The starting design was a 124-residue nanobody, modelled against holo-[acyl-carrier-protein] synthase from Enterobacterales, which it met through its CDR1 and CDR3 loops.

Target sequence: MGIGTDIIEIKKVAIAICRSGEPLTQRLLTEYERNSIGRIHENYHRVAGFWAAKEAAVKAIGTGFRLGILFHDIEIRHDEYGAPCYFFTGHFSNLLKQKKITQSLLSISHCDHYAVAVAIFN

Starting design: DVQLVESGGGLVQPGGSLRLSCAASGFLSILDIMGWFRQAPGKEREFIGAINLDGGSTYYAVSEKGRFTISRDNSKNTLYLQMNSLRPEDTAVYYCAARISSSGVLAEGWFLYWGQGTLVTVSS

Predicted structure:
């Protein structure tokens, strides 16, 4: 069982994307996520929220994990009720199996300036 | 944009010391963490350590504890890696890397900006 949280400043995300462009957004976000967000320049808060959610997931799985996890290993989706949820692949998925984690919970919230996410694994 | 340029690499004898520098330029106000990685021939890139640019806290890989020291000159926007008691297995390309605001995990894939690297060869 693990818990992780992260807070991302939306303005910093916007600046990073404006300076670095599409290579950064493609590195941070899967094709599914980019399609879900739509126009990135109009939705920096959603990008910040997805980023915070990915950081929170890595924190929740625990310490000592340093290699092989990519942003794309952790995909944010929405369930039938519109709530954010995780879809895991790659090294991250394998680690969850190794730790016998069978439940992942996600919550994302934001205001004008910040996005925050909480991840719980059990 | 953010640019990172490493320098100070070269040939050094076993047991010697070397100090690497990383000059940062561009829009630096967005950066929160800078760090050092290395990649030996035929191996995966390896985290060495990092420094939080706010407050100066340092973090090191367990395997490198005690021989390497990370420091920063805030007035010059320069990150340093002091390497002591060098061994042939420390031969690698050393990379400076940076990431924007987060209390997140210090893993390679989560650093957004990278330098070109500087080669360190430890050989008699």
């Amino acid at each position: 069982m693990g818990i992780g949280t992260d807070i991302i400043e939306i303005k910093k995300v916007a600046i990073a994307i404006c300076r670095s462009g599409e290579p950064l957004t493609q590195r941070l976000l899967t094709e599914y996520e980019r399609n879900s967000i739509g126009r990135i320049h109009e939705n920096y808060h959603r990008v910040a929220g997805f980023w915070a959610a990915k950081e929170a997931a890595v924190k929740a799985i625990g310490t000592g994990f340093r290699l092989g996890i990519l942003f794309h290993d952790i995909e944010i989706r929405h369930d039938e009720y519109g709530a954010p949820c995780y879809f895991f692949t790659g090294h991250f998925s394998n680690l969850l199996k190794q730790k016998k984690i069978t439940q992942s919970l996600l919550s994302i919230s934001h205001c004008d300036h910040y996005a925050v996410a909480v991840a719980i694994f059990n | 944009d953010v640019q990172l340029v490493e320098s100070g690499g070269g040939l050094v004898q076993p047991g010697g010391s070397l100090r690497l520098s990383c000059a940062a330029s561009g829009f630096l106000s967005i950066l929160d963490i800078m760090g050092w990685f290395r990649q030996a021939p035929g191996k995966e890139r390896e985290f060495i350590g990092a420094i939080n640019l706010d407050g100066g806290s340092t973090y090191y890989a367990v395997s490198e504890k005690g021989r390497f020291t990370i420091s920063r000159d805030n007035s010059k926007n320069t990150l340093y890696l002091q390497m002591n008691s060098l061994r042939p297995e420390d031969t690698a390309v050393y990379y400076c890397a940076a990431r924007i605001s987060s209390s997140g995990v210090l893993a390679e894939g989560w650093f957004l900006y990278w330098g070109q690297g500087t080669l360190v060869t430890v050989s008699s």

All structures and outcomes described here were computed, and none was tested experimentally. Numbering runs sequentially along each chain, not by an antibody scheme.

In CDR1, Phe27 and Ile30 lay against the target helix bearing Ile15, Ala16 and Arg19. In CDR3, Ile100 and Leu112 met target Trp51, Val105 and Trp110 met target Val58, and Arg99 paired with target Glu55. Ser103 hydrogen-bonded to target Asp6 and Lys59, and the backbone of Phe111 and Leu112 to target Arg27.

The first step, R99S, replaced the arginine that formed a salt bridge with target Glu55. The variant was predicted to bind about as well as the starting design, which remained the baseline. Ser99 made no lasting target contact, suggesting that the salt bridge had contributed little net benefit.

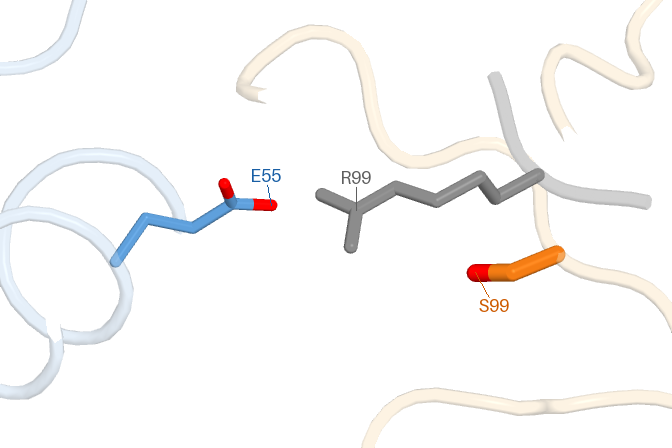
R99S near target Glu55, with the old side chain in gray, the new one in orange and target residues in blue. The close-ups each come from a single predicted structure, whose polar contacts are dashed; the description keeps to bonds found in a majority of the models.

S29W changed a CDR1 serine that grazed target Lys12. Relative to the baseline, predicted binding was about the same, and the mutation was not kept. Trp29 only brushed target Lys12 and Ile15, so its large ring probably buried little surface.

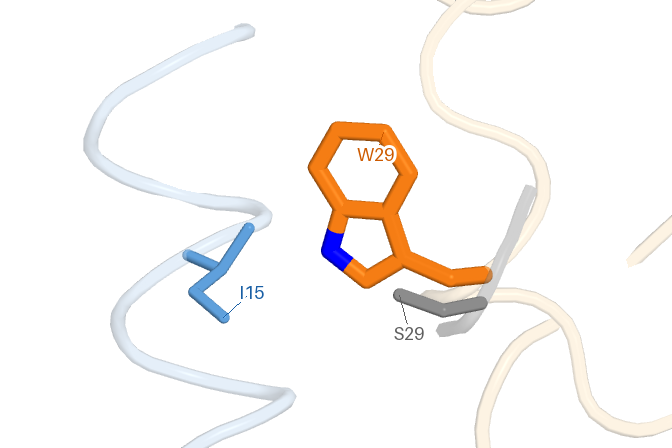
S29W with target Ile15.

R99D put an aspartate in place of the arginine paired with target Glu55. Carrying it, the nanobody was predicted to be a far weaker binder, and the baseline stood. The variant could not be placed reliably on the target. Since serine had been tolerated, repulsion from Glu55 was a likelier cause than loss of the salt bridge.

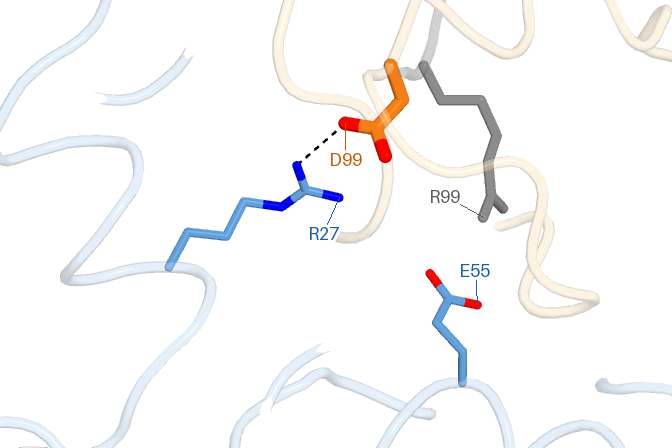
R99D with target Arg27 and Glu55.

A107Q replaced a CDR3 alanine that rested against target Arg66. The mutation made the nanobody a tighter binder in the prediction and entered the baseline. Gln107 hydrogen-bonded to the backbone of target Gly64 and lay against Phe65, while binder Gly109 gained a backbone hydrogen bond to target Arg27. The longer side chain probably helped by bringing an amide to the exposed backbone of this target loop.

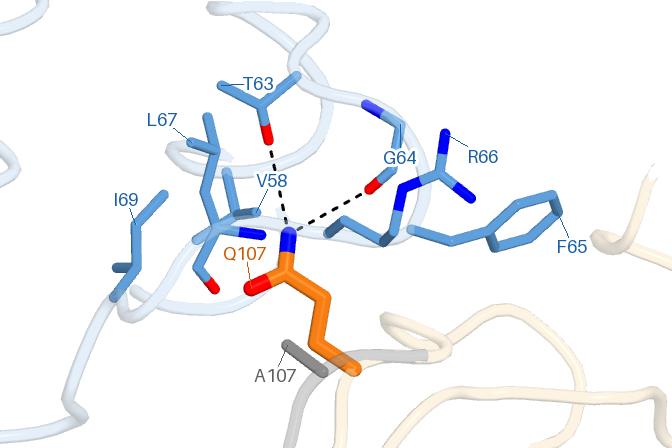
A107Q with target Val58, Ile69 and the loop from Thr63 to Leu67.

S29D+W110F changed the serine near target Lys12 and the tryptophan that contacted target Lys54, Glu55, Val58 and Phe71 and hydrogen-bonded to the Ile69 backbone. The pair was predicted to favor complex formation, and both were carried forward. Asp29 still only skimmed Lys12. Phe110 gave up the hydrogen bond but kept the packing and extended it to target Ile69 and Leu70. The smaller ring may have fitted this largely hydrophobic site better, or the aspartate may have complemented the lysine's charge; the two effects were not separated.

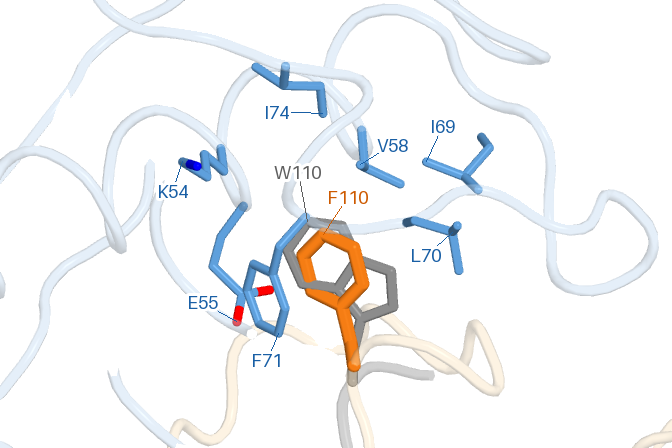
W110F with target Lys54, Glu55, Val58, Ile69, Leu70, Phe71 and Ile74.

G104L added a side chain at a CDR3 glycine with no persistent target contact. The variant was predicted to bind worse and was dropped. Leu104 scarcely reached target Lys59, and neighboring binder Ser103 lost its packing against target Glu55. Glycine may have permitted a loop shape that leucine strained.

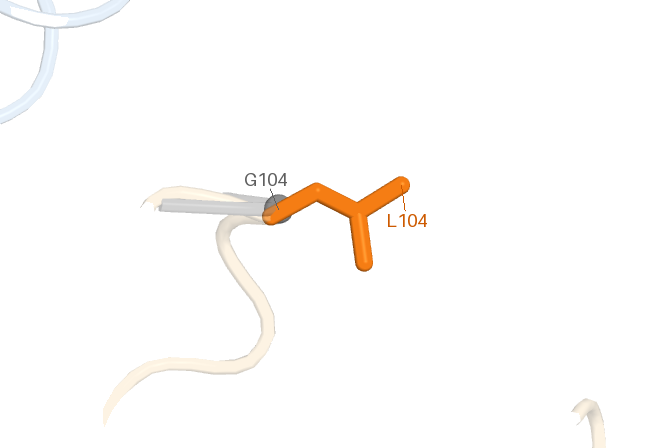
G104L in the binder's CDR3.

D54S+F111Y changed a CDR2 aspartate with no stable target contact and the phenylalanine whose backbone bonded to target Arg27. Relative to the baseline, the pair was predicted to bind far worse and was discarded. Ser54 remained out of contact, Tyr111 only grazed Arg27, and binder Val105 lost its packing against target Val58 and Lys59. This suggested a shift in CDR3, although the step could not assign it to either mutation.

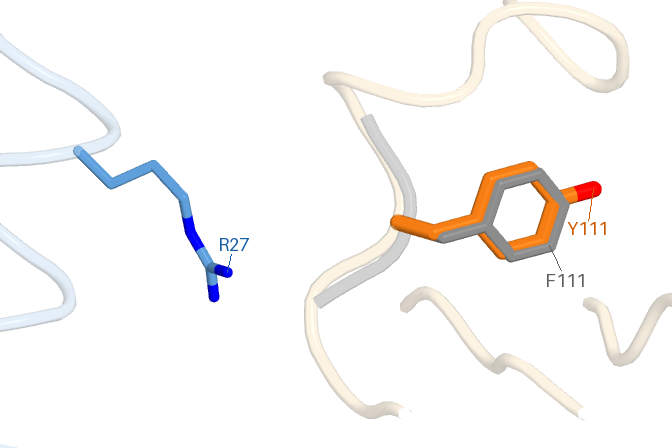
F111Y with target Arg27.

L106T+F111Y combined the same tyrosine with replacement of a leucine that lightly touched target Phe65. Carrying both, the nanobody was a far weaker binder in the prediction, and neither was kept. Thr106 brushed target Gly64 and Leu67. Position 111 again lost its hydrogen bond and binder Val105 its packing, a recurrence that pointed toward the shared mutation.

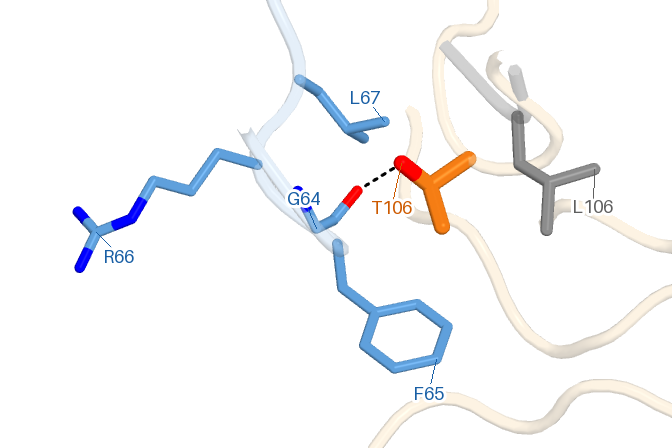
L106T with target Gly64, Phe65, Arg66 and Leu67.

The next step was F111Y alone, at the residue bonded through its backbone to target Arg27. It was predicted to make the nanobody a far looser binder and was rejected. The added hydroxyl could therefore account for both preceding losses. Here the backbone bond survived, and the scattered changes, including loss of the hydrogen bond from binder Ser103 to target Glu55, did not explain so large an effect.

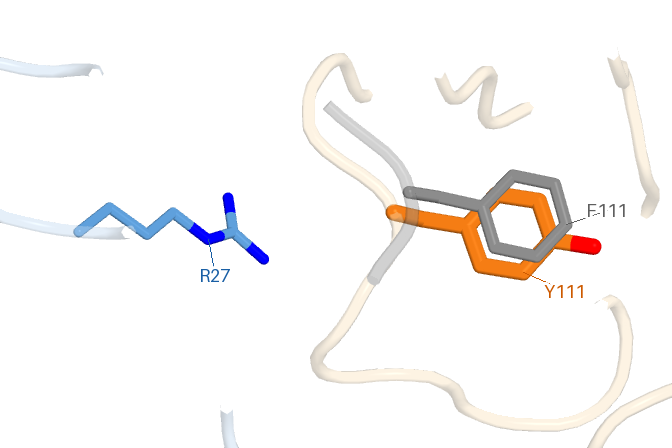
The single mutation F111Y with target Arg27.

R99K+F111Y changed the binder's partners for target Glu55 and Arg27 together. The pair was predicted to strongly disfavor complex formation, leaving the baseline unchanged. Tyr111 kept its backbone bond, whereas Lys99 hardly reached Glu55. Because F111Y was already so costly, little could be concluded about lysine itself.

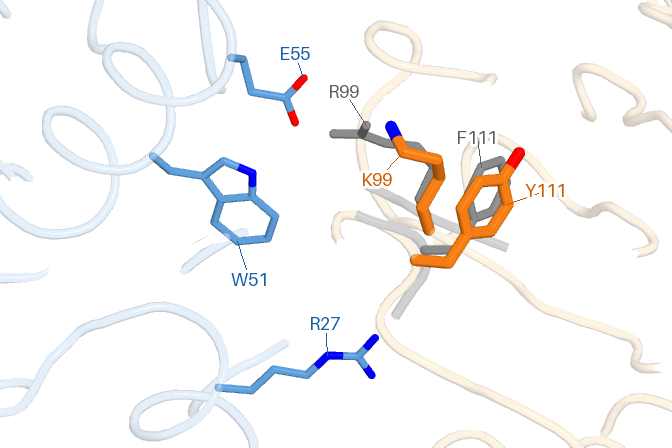
R99K+F111Y with target Arg27, Trp51 and Glu55.

I100F+Q107Y replaced an isoleucine lying against target Lys12 and Trp51, and a glutamine that by now hydrogen-bonded to target Thr63 and the backbone of Gly64 and Ile69. The variant was predicted to bind far worse and was set aside. Phe100 added contacts with target Val13 and Ala16. Tyr107 lay along target Val58, Gly64, Phe65 and Ile69 but retained only the hydrogen bond to Gly64. Lost polar bonds or crowding by either ring may have outweighed the extra packing.

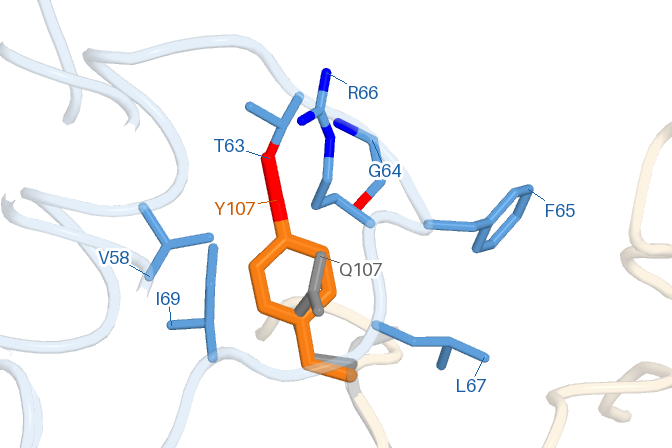
Q107Y with target Val58, Ile69 and the loop from Thr63 to Leu67.

F27S+G109Y changed the phenylalanine resting on target Ile15 and Arg19 and the glycine whose backbone bonded to target Arg27. Relative to the baseline, predicted binding was far worse, and the pair was dropped. The nanobody adopted a different orientation, with Ser27 just reaching Arg19 and Tyr109 against target Val58, Lys59 and Gly64. Either the loss of CDR1 packing or the new bulk in CDR3 could have displaced it.

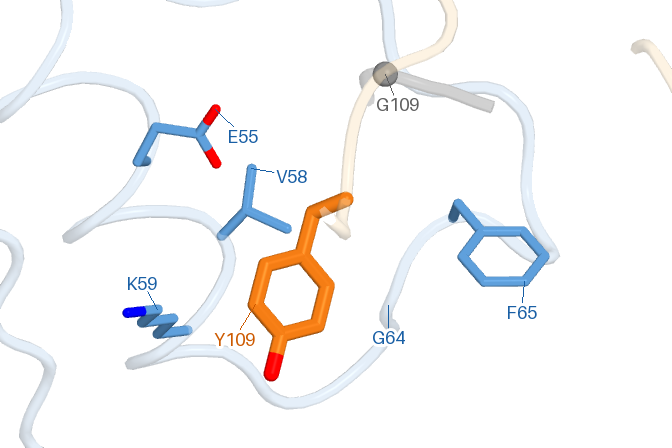
G109Y with target Glu55, Val58, Lys59, Gly64 and Phe65, with the old binder overlaid on the new pose.

V105I enlarged a valine in contact with target Val58 and Lys59. Carrying it, the nanobody was about equal to the baseline in predicted binding, so valine stayed. Ile105 preserved that packing and also reached target Glu55. The site apparently had room for another methyl group but gained little from it.

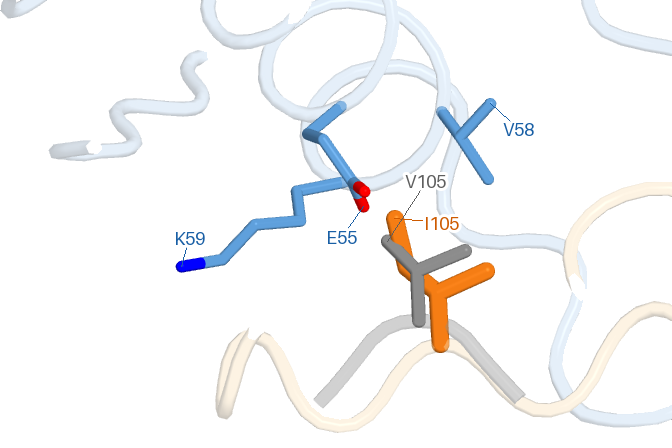
V105I with target Glu55, Val58 and Lys59.

E108P replaced a CDR3 glutamate in marginal contact with target Arg27. It was predicted to make the nanobody a tighter binder and joined the baseline. Pro108 only brushed target Phe65 and Leu67. Elsewhere, binder Val105 and Tyr113 gained hydrogen bonds to target Glu55 and Ser20, respectively, and binder Ser103 switched from Glu55 to target Asp6. Proline restricts the backbone, so it may have helped by holding CDR3 in a suitable shape.

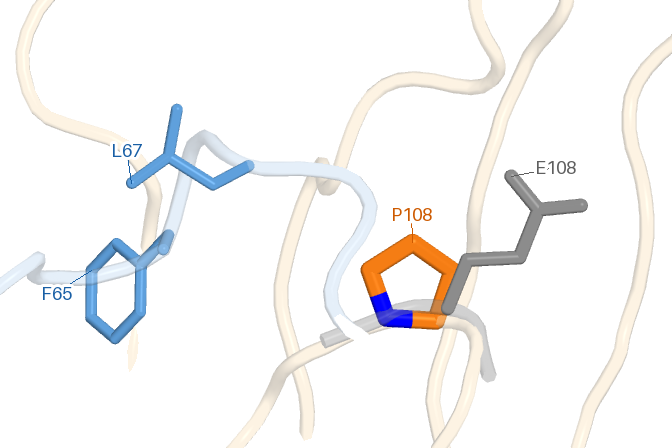
E108P with target Phe65 and Leu67.

G55S changed a CDR2 glycine that had no consistent contact with the target. It was predicted to disfavor complex formation and was not kept. Ser55 likewise stayed off the target, and the contacts offered no explanation for the loss.

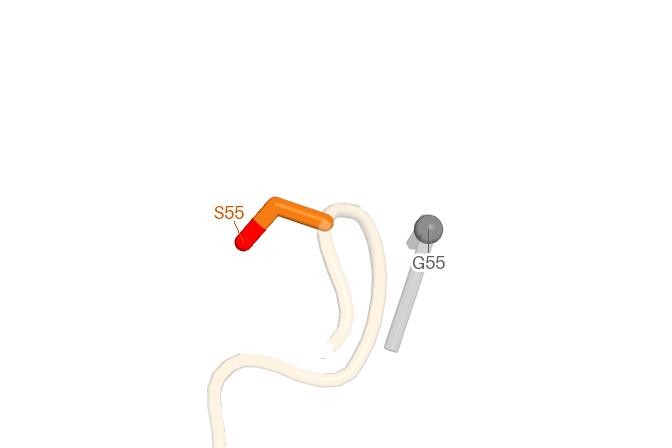
G55S in the binder's CDR2.

The best design carried S29D+A107Q+E108P+W110F. It was predicted to bind far better than the starting design, and its interface was modelled with confidence.

Final design: DVQLVESGGGLVQPGGSLRLSCAASGFLDILDIMGWFRQAPGKEREFIGAINLDGGSTYYAVSEKGRFTISRDNSKNTLYLQMNSLRPEDTAVYYCAARISSSGVLQPGFFLYWGQGTLVTVSS

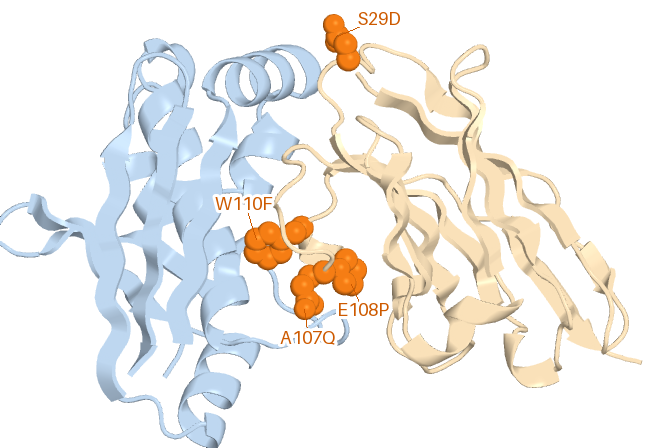
The final complex, with the target in pale blue, the binder in pale orange and side chains that differ from the start as orange spheres.

Overall, the predictions favored an interface carried by CDR3. They preferred glutamine at binder position 107, hydrogen-bonding to the target loop at Thr63 and Gly64, and a rigid proline beside it at 108. Phenylalanine at 110, among target Val58, Ile69 and Phe71, was favored together with aspartate at 29. Position 111, bonded through its backbone to target Arg27, needed phenylalanine rather than tyrosine, while 105 accepted valine or isoleucine. The best design also kept hydrophobic Phe27 and Ile30 against target Ile15, and Ile100 and Leu112 against target Trp51, although none was varied alone.

The predictions disfavored aspartate at binder position 99 opposite target Glu55, even though the salt bridge there was dispensable. They also disfavored replacing binder Gly104 with leucine or Gly55 with serine. New aromatic rings at 100, 107 and 109 fared badly in the combinations tried, despite the added contacts.